Target, an F420-dependent protein from Actinomycetota (possibly one domain of it): MTDPADRFASAKVASLATTIPDGPPHVVPIVFAVAESILYTAVDGKPKSGRRLRRLANIEANPRVSILVDHYDDDWSQLWWVRADGIATIHDNDSPAERGYELLRAKYPQYESVSLDGPVIVVDIDQWTAWGV

Starting design, an 85-residue minibinder: GLVAVLARHLGEYRDDAEGRDLYEQHARTLRRMREVQARLEAAAAAGSDDNAEQVYDDIEEFWDLFAIFIKLYDQMEQERRRRQQ

Here is the predicted structure of the unmutated complex.
């Protein structure tokens, strides 16, 4: 039996859910890395105005987030999902951001020759929920 | 850059006839990423208004497309491994 956190961490893409203030939920796909129940995900390409992207503005207004990994297979006996719930903080060019990029480059060879310095979303996961076979 | 790395990875599957549908989805995603990147680079070079809603939309779209690309690439890798057993 595979530990749910390990299943989650091994996945390449998850869905990040944030709350738009007084609005609908916001859900986007993300790449991410997990170490010791902390999730890291990053965006780059900061506009000069300093205005936050939607997912970042959502987190600043309400730091509660949920992240879902689901595994679909046409053989439905192989289905599972794992959800991580936690508190997100945003990190700009600090030690948690550097840690996030280190972990992301280790997990994704697509990052290996790319210079990135955009904000990193750091999620302190406080609950794991899982279903499946 | 990042898009160039993604193009190299996609090229590994150029001649995979059995994965053609996934390859074509991958190629469409990559083409869209290039278009978005080109708009962002043009906006940055021109010193254009970084409060323009399009710049914010393009940045968000770029990272959504990156995640989609990774998902499709992972599916292609899984399908190839399945066929090679």
């Amino acid at each position: 039996m595979t530990d749910p956190a390990d299943r989650f961490a091994s996945a390449k893409v998850a869905s990040l859910a944030t709350t738009i203030p007084d609005g609908p939920p916001h859900v986007v796909p993300i790449v991410f890395a997990v170490a010791e129940s902390i999730l890291y995900t990053a965006v780059d390409g900061k506009p000069k105005s300093g205005r936050r992207l939607r997912r970042l503005a959502n987190i600043e207004a309400n730091p509660r987030v949920s992240i879902l990994v689901d595994h679909y297979d046409d053989d439905w006996s192989q289905l599972w999902w794992v959800r991580a719930d936690g508190i997100a903080t945003i990190h700009d060019n600090d030690s948690p951001a550097e840690r996030g990029y280190e972990l992301l480059r280790a997990k994704y060879p697509q990052y290996e020759s790319v210079s990135l310095d955009g904000p990193v979303i750091v999620v302190d996961i406080d609950q794991w929920t899982a279903w499946g076979v | 850059g990042l898009v160039a790395v993604l193009a190299r990875h996609l090229g590994e599957y150029r001649d995979d006839a059995e994965g053609r549908d996934l390859y074509e989805q991958h190629a469409r995603t990559l083409r869209r990423m290039r278009e978005v990147q080109a708009r962002l680079e043009a906006a940055a070079a021109a010193g254009s208004d970084d409060n323009a809603e399009q710049v914010y939309d393009d940045i968000e779209e770029f990272w959504d497309l990156f995640a989609i690309f990774i998902k499709l690439y992972d599916q292609m890798e899984q399908e190839r491994r399945r066929r090679q057993q």

The site has three parts. At one end, a target loop running through D44, G45, P47 and S49 leads into a basic stretch that includes R51, R54 and R55. In the middle lies a nonpolar strand segment, V28 to I30, with V31 just beyond it. At the other end are K12 and V13, and a patch formed by Y108, Q110, Y111 and V114. The binder lays helix 3 across all three parts, from E53 to D74, while its helix 1 rests against target Q110 and V114.

All structures here are predictions, and the rankings are computed from their interfaces, not measured. Each step mutates the incumbent, the best design so far, and is compared with it. Mutations always refer to the binder.

The first step, V55F near the start of helix 3, ranks lower than the starting design. The valine packs against target P47, whereas the phenylalanine finds no steady partner. Binder Y56 also loses its hydrogen bonds to the loop, and binder I59 comes off P47. The ring is probably too bulky for this spot and unsettles its neighbours.

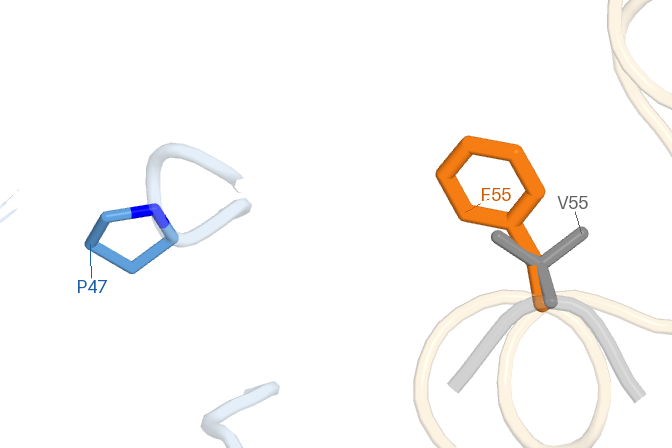
V55F beside target P47, with the old side chain in gray, the new one in orange and target residues in blue. Only one of the repeated predictions is pictured each time, with dashes for its possible hydrogen bonds; the discussion ignores those that don't recur across predictions.

D64N, midway along helix 3, leaves the ranking about level, and the incumbent stays. The aspartate lies against target V28 and P29 and forms a salt bridge with R55. Asparagine, nearly the same shape, keeps the packing and hydrogen-bonds to R55 instead. A small polar partner for this arginine appears to be enough, even without a charge.

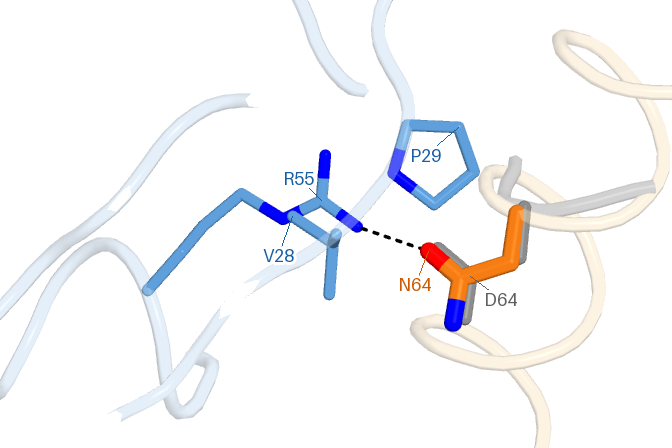
D64N with target V28, P29 and R55.

The next step pairs E53L with Y56Q, both early in helix 3, and ranks lower. Leucine cannot replace the glutamate's salt bridge to target R51. Glutamine still touches target R52 and L53, but lacks the tyrosine's packing on P47 and R51 and its hydrogen bonds to S49 and the R51 backbone. Binder I59 and W63 lose loop contacts too. Either mutation could be responsible for this loosening.

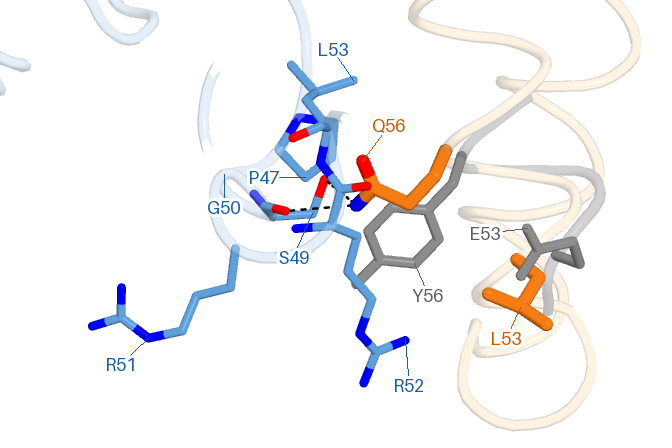
Y56Q and E53L with target P47 and S49 through L53.

With I70W and D74W, toward the far end of helix 3, the design ranks far lower. The prediction no longer places the binder reliably, so there are no new contacts to read. In the incumbent, I70 nestles among target V13, V31, Y108 and Q110, and D74 lies against K12. Two tryptophans plausibly need more room than this end of the site offers.

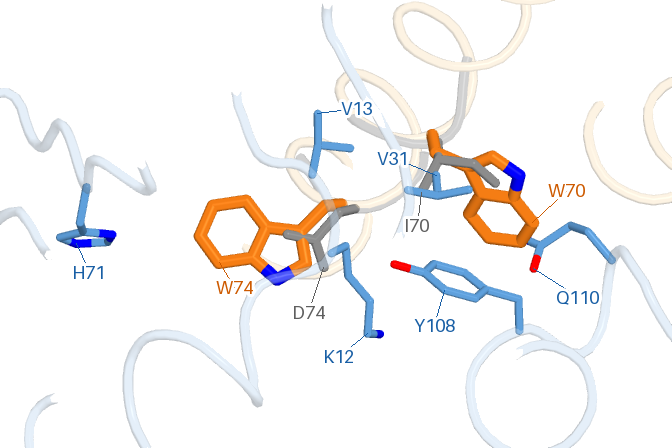
I70W and D74W, laid onto the earlier design's pose, near target K12, V13, V31, Y108 and Q110.

L2P in helix 1 and F66L in helix 3 together rank far lower, again with no dependable pose. L2 normally covers target Q110 and V114, and F66 covers V31 and Y111. Proline shortens one side chain and constrains the backbone, while leucine removes the other's aromatic face. Both could erode packing on the same patch, and their effects cannot be separated.

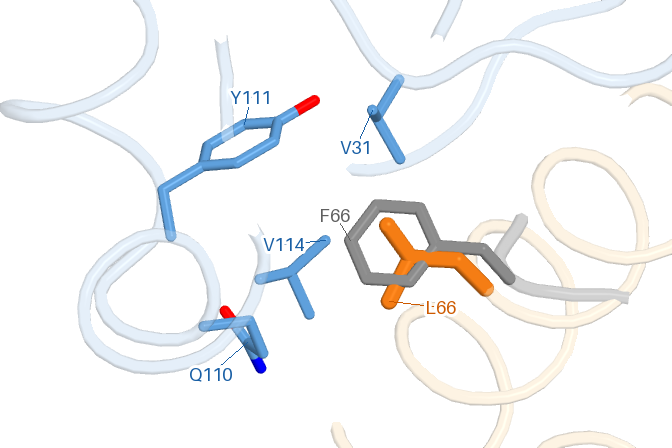
F66L with target V31, Q110, Y111 and V114.

N51Y, in the loop before helix 3, ranks lower. Neither residue has a steady contact with the target, and the only loss is the packing of binder I59 on target G45. The contacts do little to explain this result.

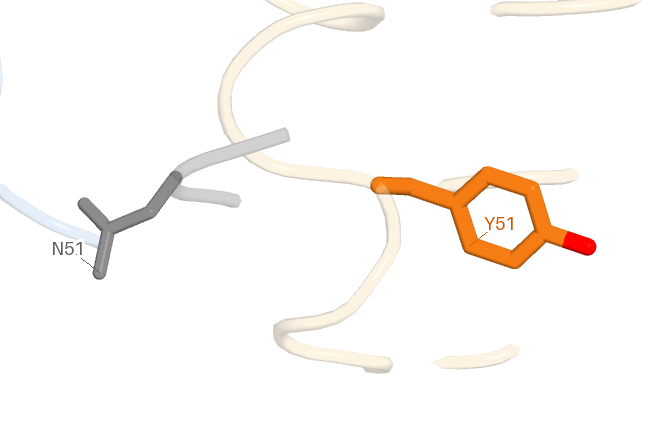
N51Y, with the old binder laid onto the new pose and no target residue close enough to draw.

Back on helix 3, E53Q puts the design lower in the ranking. The salt bridge with target R51 becomes a neutral hydrogen bond, and binder I59 and E60 slip off target P47 and L53 respectively. Because the side chain keeps its size, the lost charge is the likely cause. The same acid-to-amide exchange is tolerated at binder position 64, so the two salt bridges do not seem equally valuable.

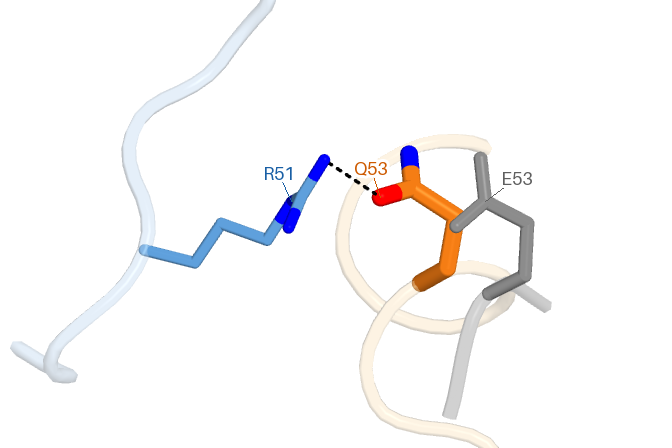
E53Q with target R51.

Combining L2I in helix 1 with Y56F in helix 3 also ranks lower. The isoleucine stays on target V114 and trades Q110 for Y111. The phenylalanine keeps its ring against target P47, R52 and L53, but loses R51 and, having no hydroxyl, makes no hydrogen bonds. This suggests that the loop values a polar partner, although L2I may share in the decline.

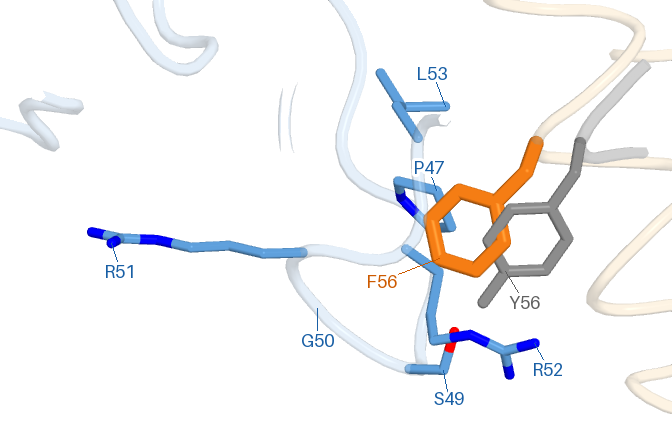
Y56F with target P47 and S49 through L53.

G1S at the N-terminus, together with W63T in the middle of helix 3, ranks higher and becomes the incumbent. Serine, like the glycine, only grazes target V114. Threonine gives up the tryptophan's packing on target V43 and D44 but keeps a hydrogen bond to the D44 backbone. Around it, binder F62 settles against D44, Y56 gains a hydrogen bond to the S49 backbone and L2 reaches Y111, while D64 leaves P29. A smaller residue at 63 may let the helix seat better, but neither mutation is tested alone. Both are carried forward.

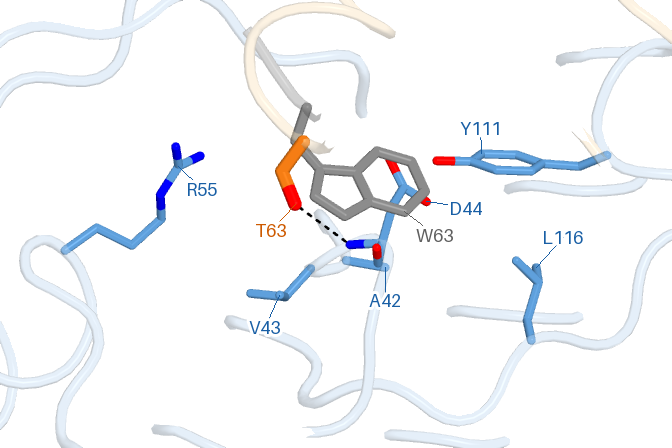
W63T with target A42, V43, D44, R55 and Y111.

On this new background, Y56K with D64G ranks far lower, and the binder's placement becomes uncertain. The tyrosine had been packing on the loop and hydrogen-bonding to target S49, and the aspartate had been pairing with R55. Lysine brings a positive charge to an already basic stretch, while glycine removes the arginine's partner and tends to weaken a helix. Either could be costly.

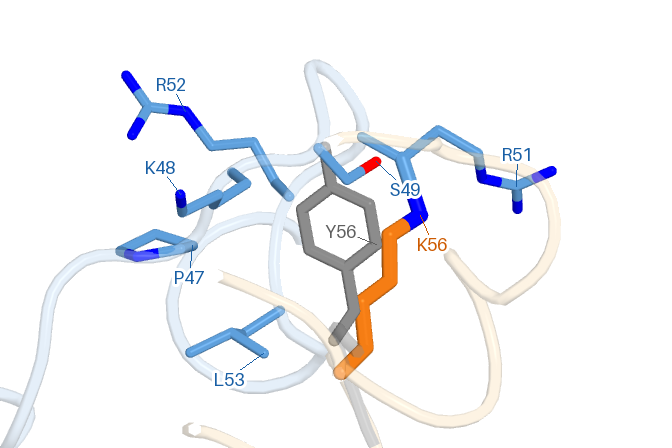
Y56K with target P47, K48, S49 and R51 through L53.

I59T, on the target-facing side of helix 3, ranks far lower by itself. The isoleucine spans target G45, P47 and L53, but threonine reaches only L53. It is also branched at the beta carbon, but is shorter and polar, so the position seems to need enough nonpolar bulk to fill the space against the loop.

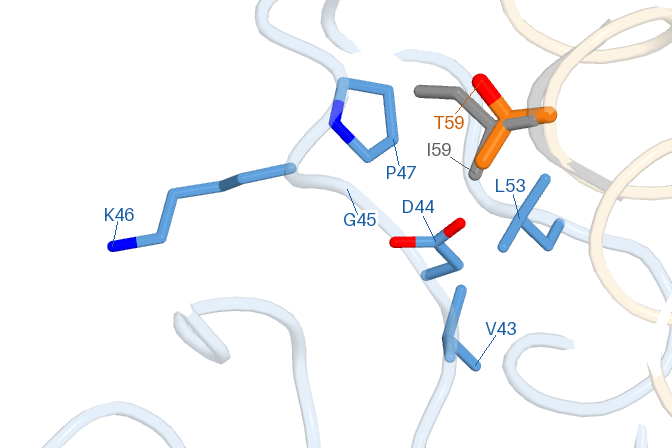
I59T with target V43 through P47 and L53.

The step that joins N51F in the loop to E60R in helix 3 ranks far lower and yields no trustworthy pose. In the current incumbent, binder N51 makes a backbone hydrogen bond to target R52. E60 packs on target R54, hydrogen-bonds to the backbone of R54 and R55, and forms a salt bridge with R55. Arginine cannot accept those hydrogen bonds and would face like charges. That is an attractive explanation, but an aromatic residue at binder position 51 has already ranked lower alone.

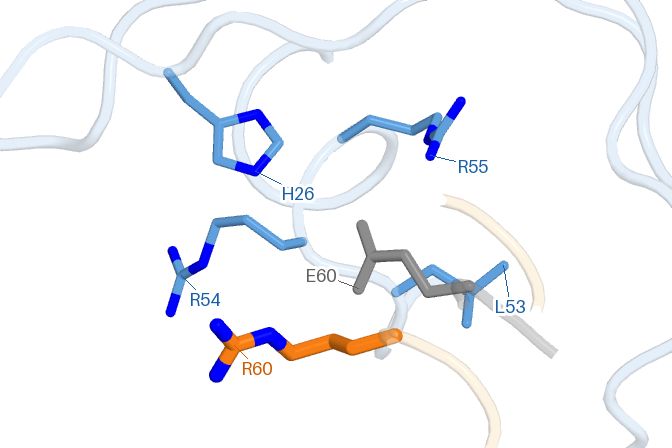
E60R, laid onto the earlier design's pose, near target H26, L53, R54 and R55.

D64F, in the middle of helix 3, ranks far lower. The ring touches target P29, at the expense of the V28 contact and the R55 salt bridge, and binder E60 loses its hold on target R54. Set beside the neutral result for asparagine, this points to a need for a compact polar side chain, even though the adjacent strand is nonpolar.

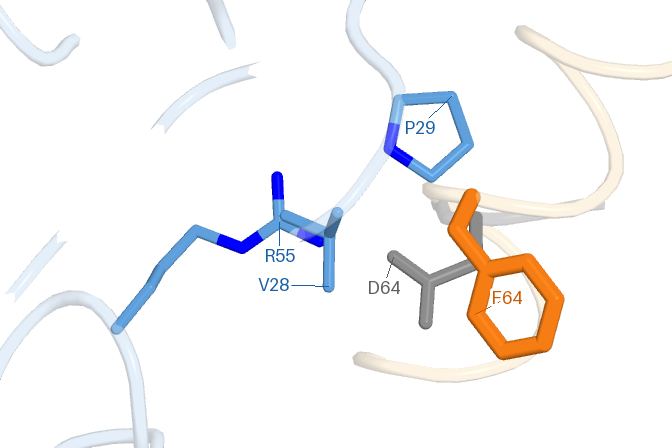
D64F with target V28, P29 and R55.

Y56L and F62I, both in helix 3, send the design far lower, with no reliable model of the complex. Leucine cannot make the tyrosine's hydrogen bonds to target S49, and isoleucine lacks the flat ring that F62 rests on target D44. Both alter contacts with the same loop, and their shares of the loss are unknown.

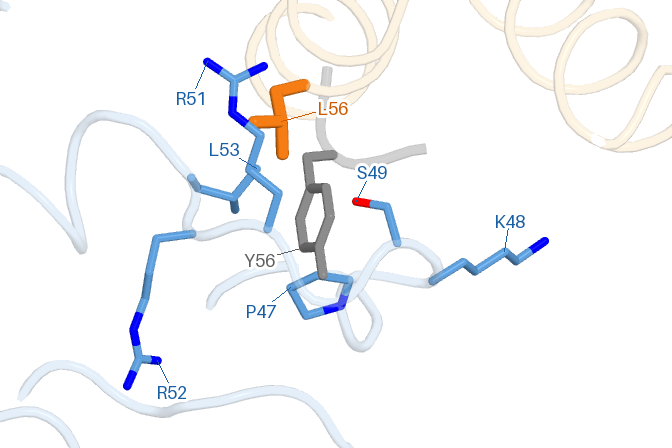
Y56L with target P47, K48, S49 and R51 through L53.

Further along that helix, F66V with I70L ranks far lower. The phenylalanine's contacts with target V31, Q110 and Y111 vanish, and valine touches only D44. Leucine retains V31, Y108 and Q110 but misses V13. The larger change in contacts is at 66, which fits a need for a big ring there, though that position is only ever mutated alongside another.

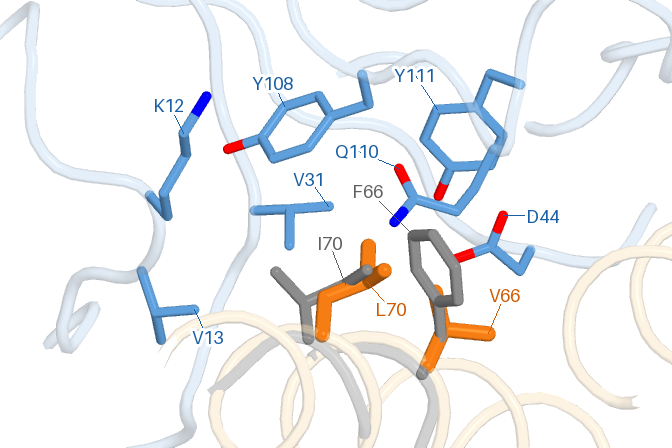
I70L and F66V with target K12, V13, V31, D44, Y108, Q110 and Y111.

Removing two acids from helix 3 with D64G and D74A ranks far lower and leaves the pose unresolved. D64 had paired with target R55, and D74 had lain against target K12. Glycine at 64 is common to this step and an earlier steep fall, which makes it a suspect, but each time it has a companion mutation.

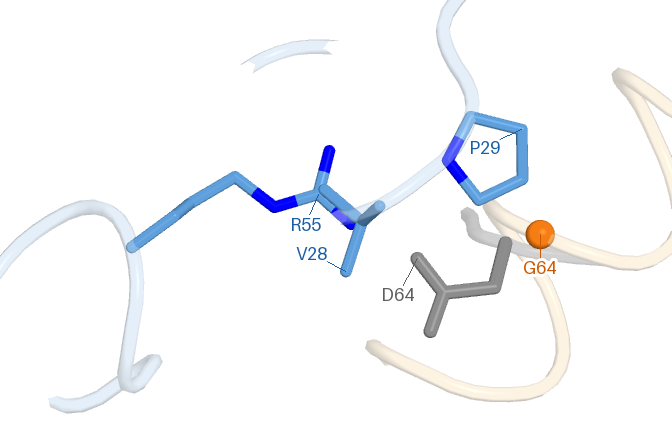
D64G with target V28, P29 and R55.

Y56N, early in helix 3, ranks higher and is carried forward in the new incumbent. The tyrosine packs on target P47, R52 and L53 and hydrogen-bonds to S49. Asparagine instead packs on P47 and K48 and hydrogen-bonds to the backbone of K48 and R51. Binder A52 and V55 now reach target K48 as well. Binder I59 shifts from P47 and L53 to K46 while staying on G45, and E60 gives up its salt bridge with target R55.

The short amide seems to let the loop nestle against the helix while satisfying its backbone groups. Phenylalanine and leucine cannot make such bonds, and glutamine and lysine may be too long, although all four come only in paired mutations.

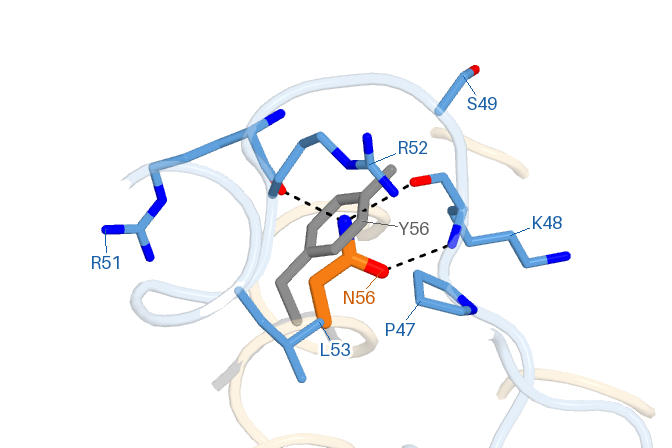
Y56N with target P47, K48, S49 and R51 through L53.

Q37K in helix 2 plus Y73L in helix 3 ranks far lower. In the incumbent, Q37 has no steady target contact and Y73 merely brushes target Q110. The variant is modelled in a shifted pose, with the lysine on target V13 and in a salt bridge with target D70, and the leucine on target W81. Meanwhile binder L2 leaves Q110 and Y111, and V5 leaves Q110. The new contacts apparently do not make up for displacing helix 1, and it is unclear which mutation drives the shift.

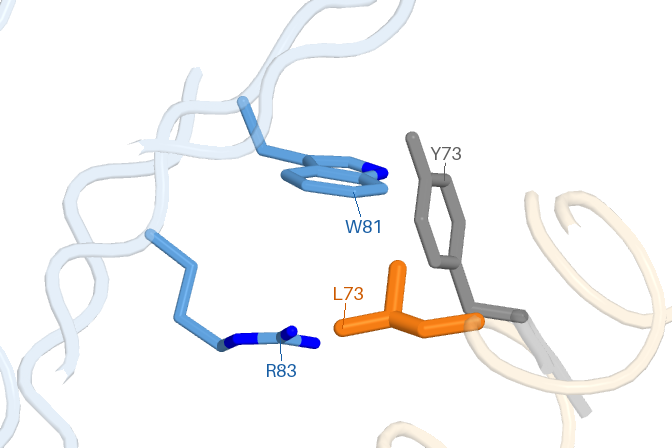
Y73L, with the old binder laid onto the new pose, near target W81 and R83.

E53D, near the start of helix 3, ranks about the same and is not kept. In this incumbent the glutamate only packs on target R51. Aspartate adds a salt bridge and a hydrogen bond to that residue's backbone, but binder N56 loses its packing on target K48. The gain and loss may cancel, and either acid seems acceptable.

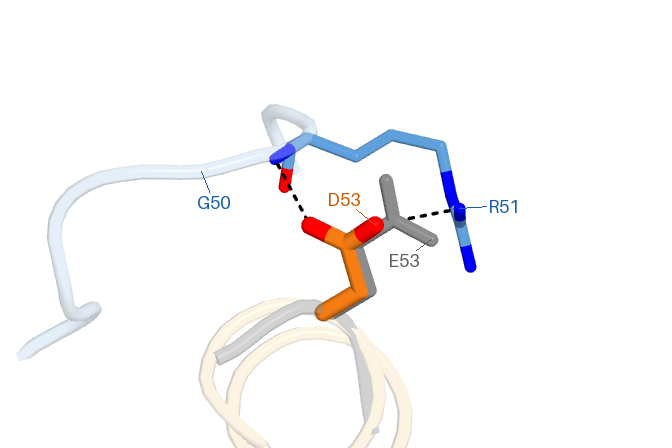
E53D with target G50 and R51.

The best design overall carries G1S, Y56N and W63T. It ranks far higher than the start, and its interface is predicted with confidence: SLVAVLARHLGEYRDDAEGRDLYEQHARTLRRMREVQARLEAAAAAGSDDNAEQVNDDIEEFTDLFAIFIKLYDQMEQERRRRQQ

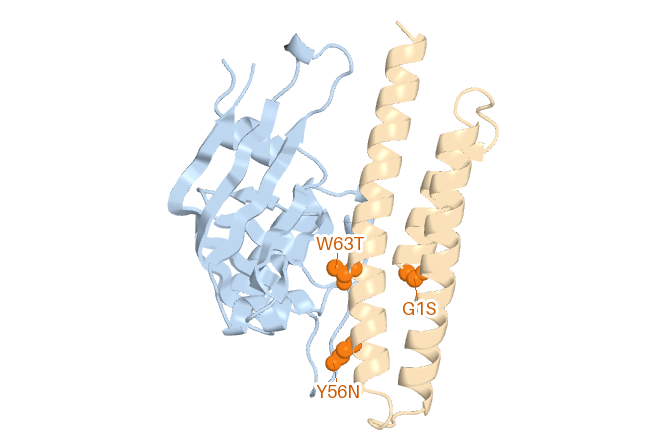
The final complex, with the target in pale blue, the binder in pale orange and side chains that differ from the start as orange spheres.

For this target, the predictions favor a helix that combines nonpolar packing with short polar side chains. Along the target's D44 to R51 loop, the clearest preferences are asparagine at binder position 56, bonded to the loop backbone, and isoleucine at 59. Valine does better than phenylalanine at 55. Threonine at 63 keeps a bond to the target D44 backbone with F62 packed alongside, though the evidence for it is shared with G1S. Facing the target's arginines, the predictions favor an acid at binder 53 and aspartate or asparagine at 64, and the best design keeps glutamate at 60.

At the other end, binder F66 and I70 cover target V31 and the Y108 to Y111 patch, D74 meets target K12, and helix 1 lies on target Q110 through L2, V5, L6 and H9. Evidence here comes only from paired mutations, but none of the replacements tried improves the ranking. The changes to avoid are aromatic rings at binder 51, 55 or 64, a smaller polar residue at 59 and loss of the charge at 53. With less certainty, the predictions also argue against glycine at 64, positive charge at 56 or 60, a smaller residue at 66 and tryptophans at 70 and 74.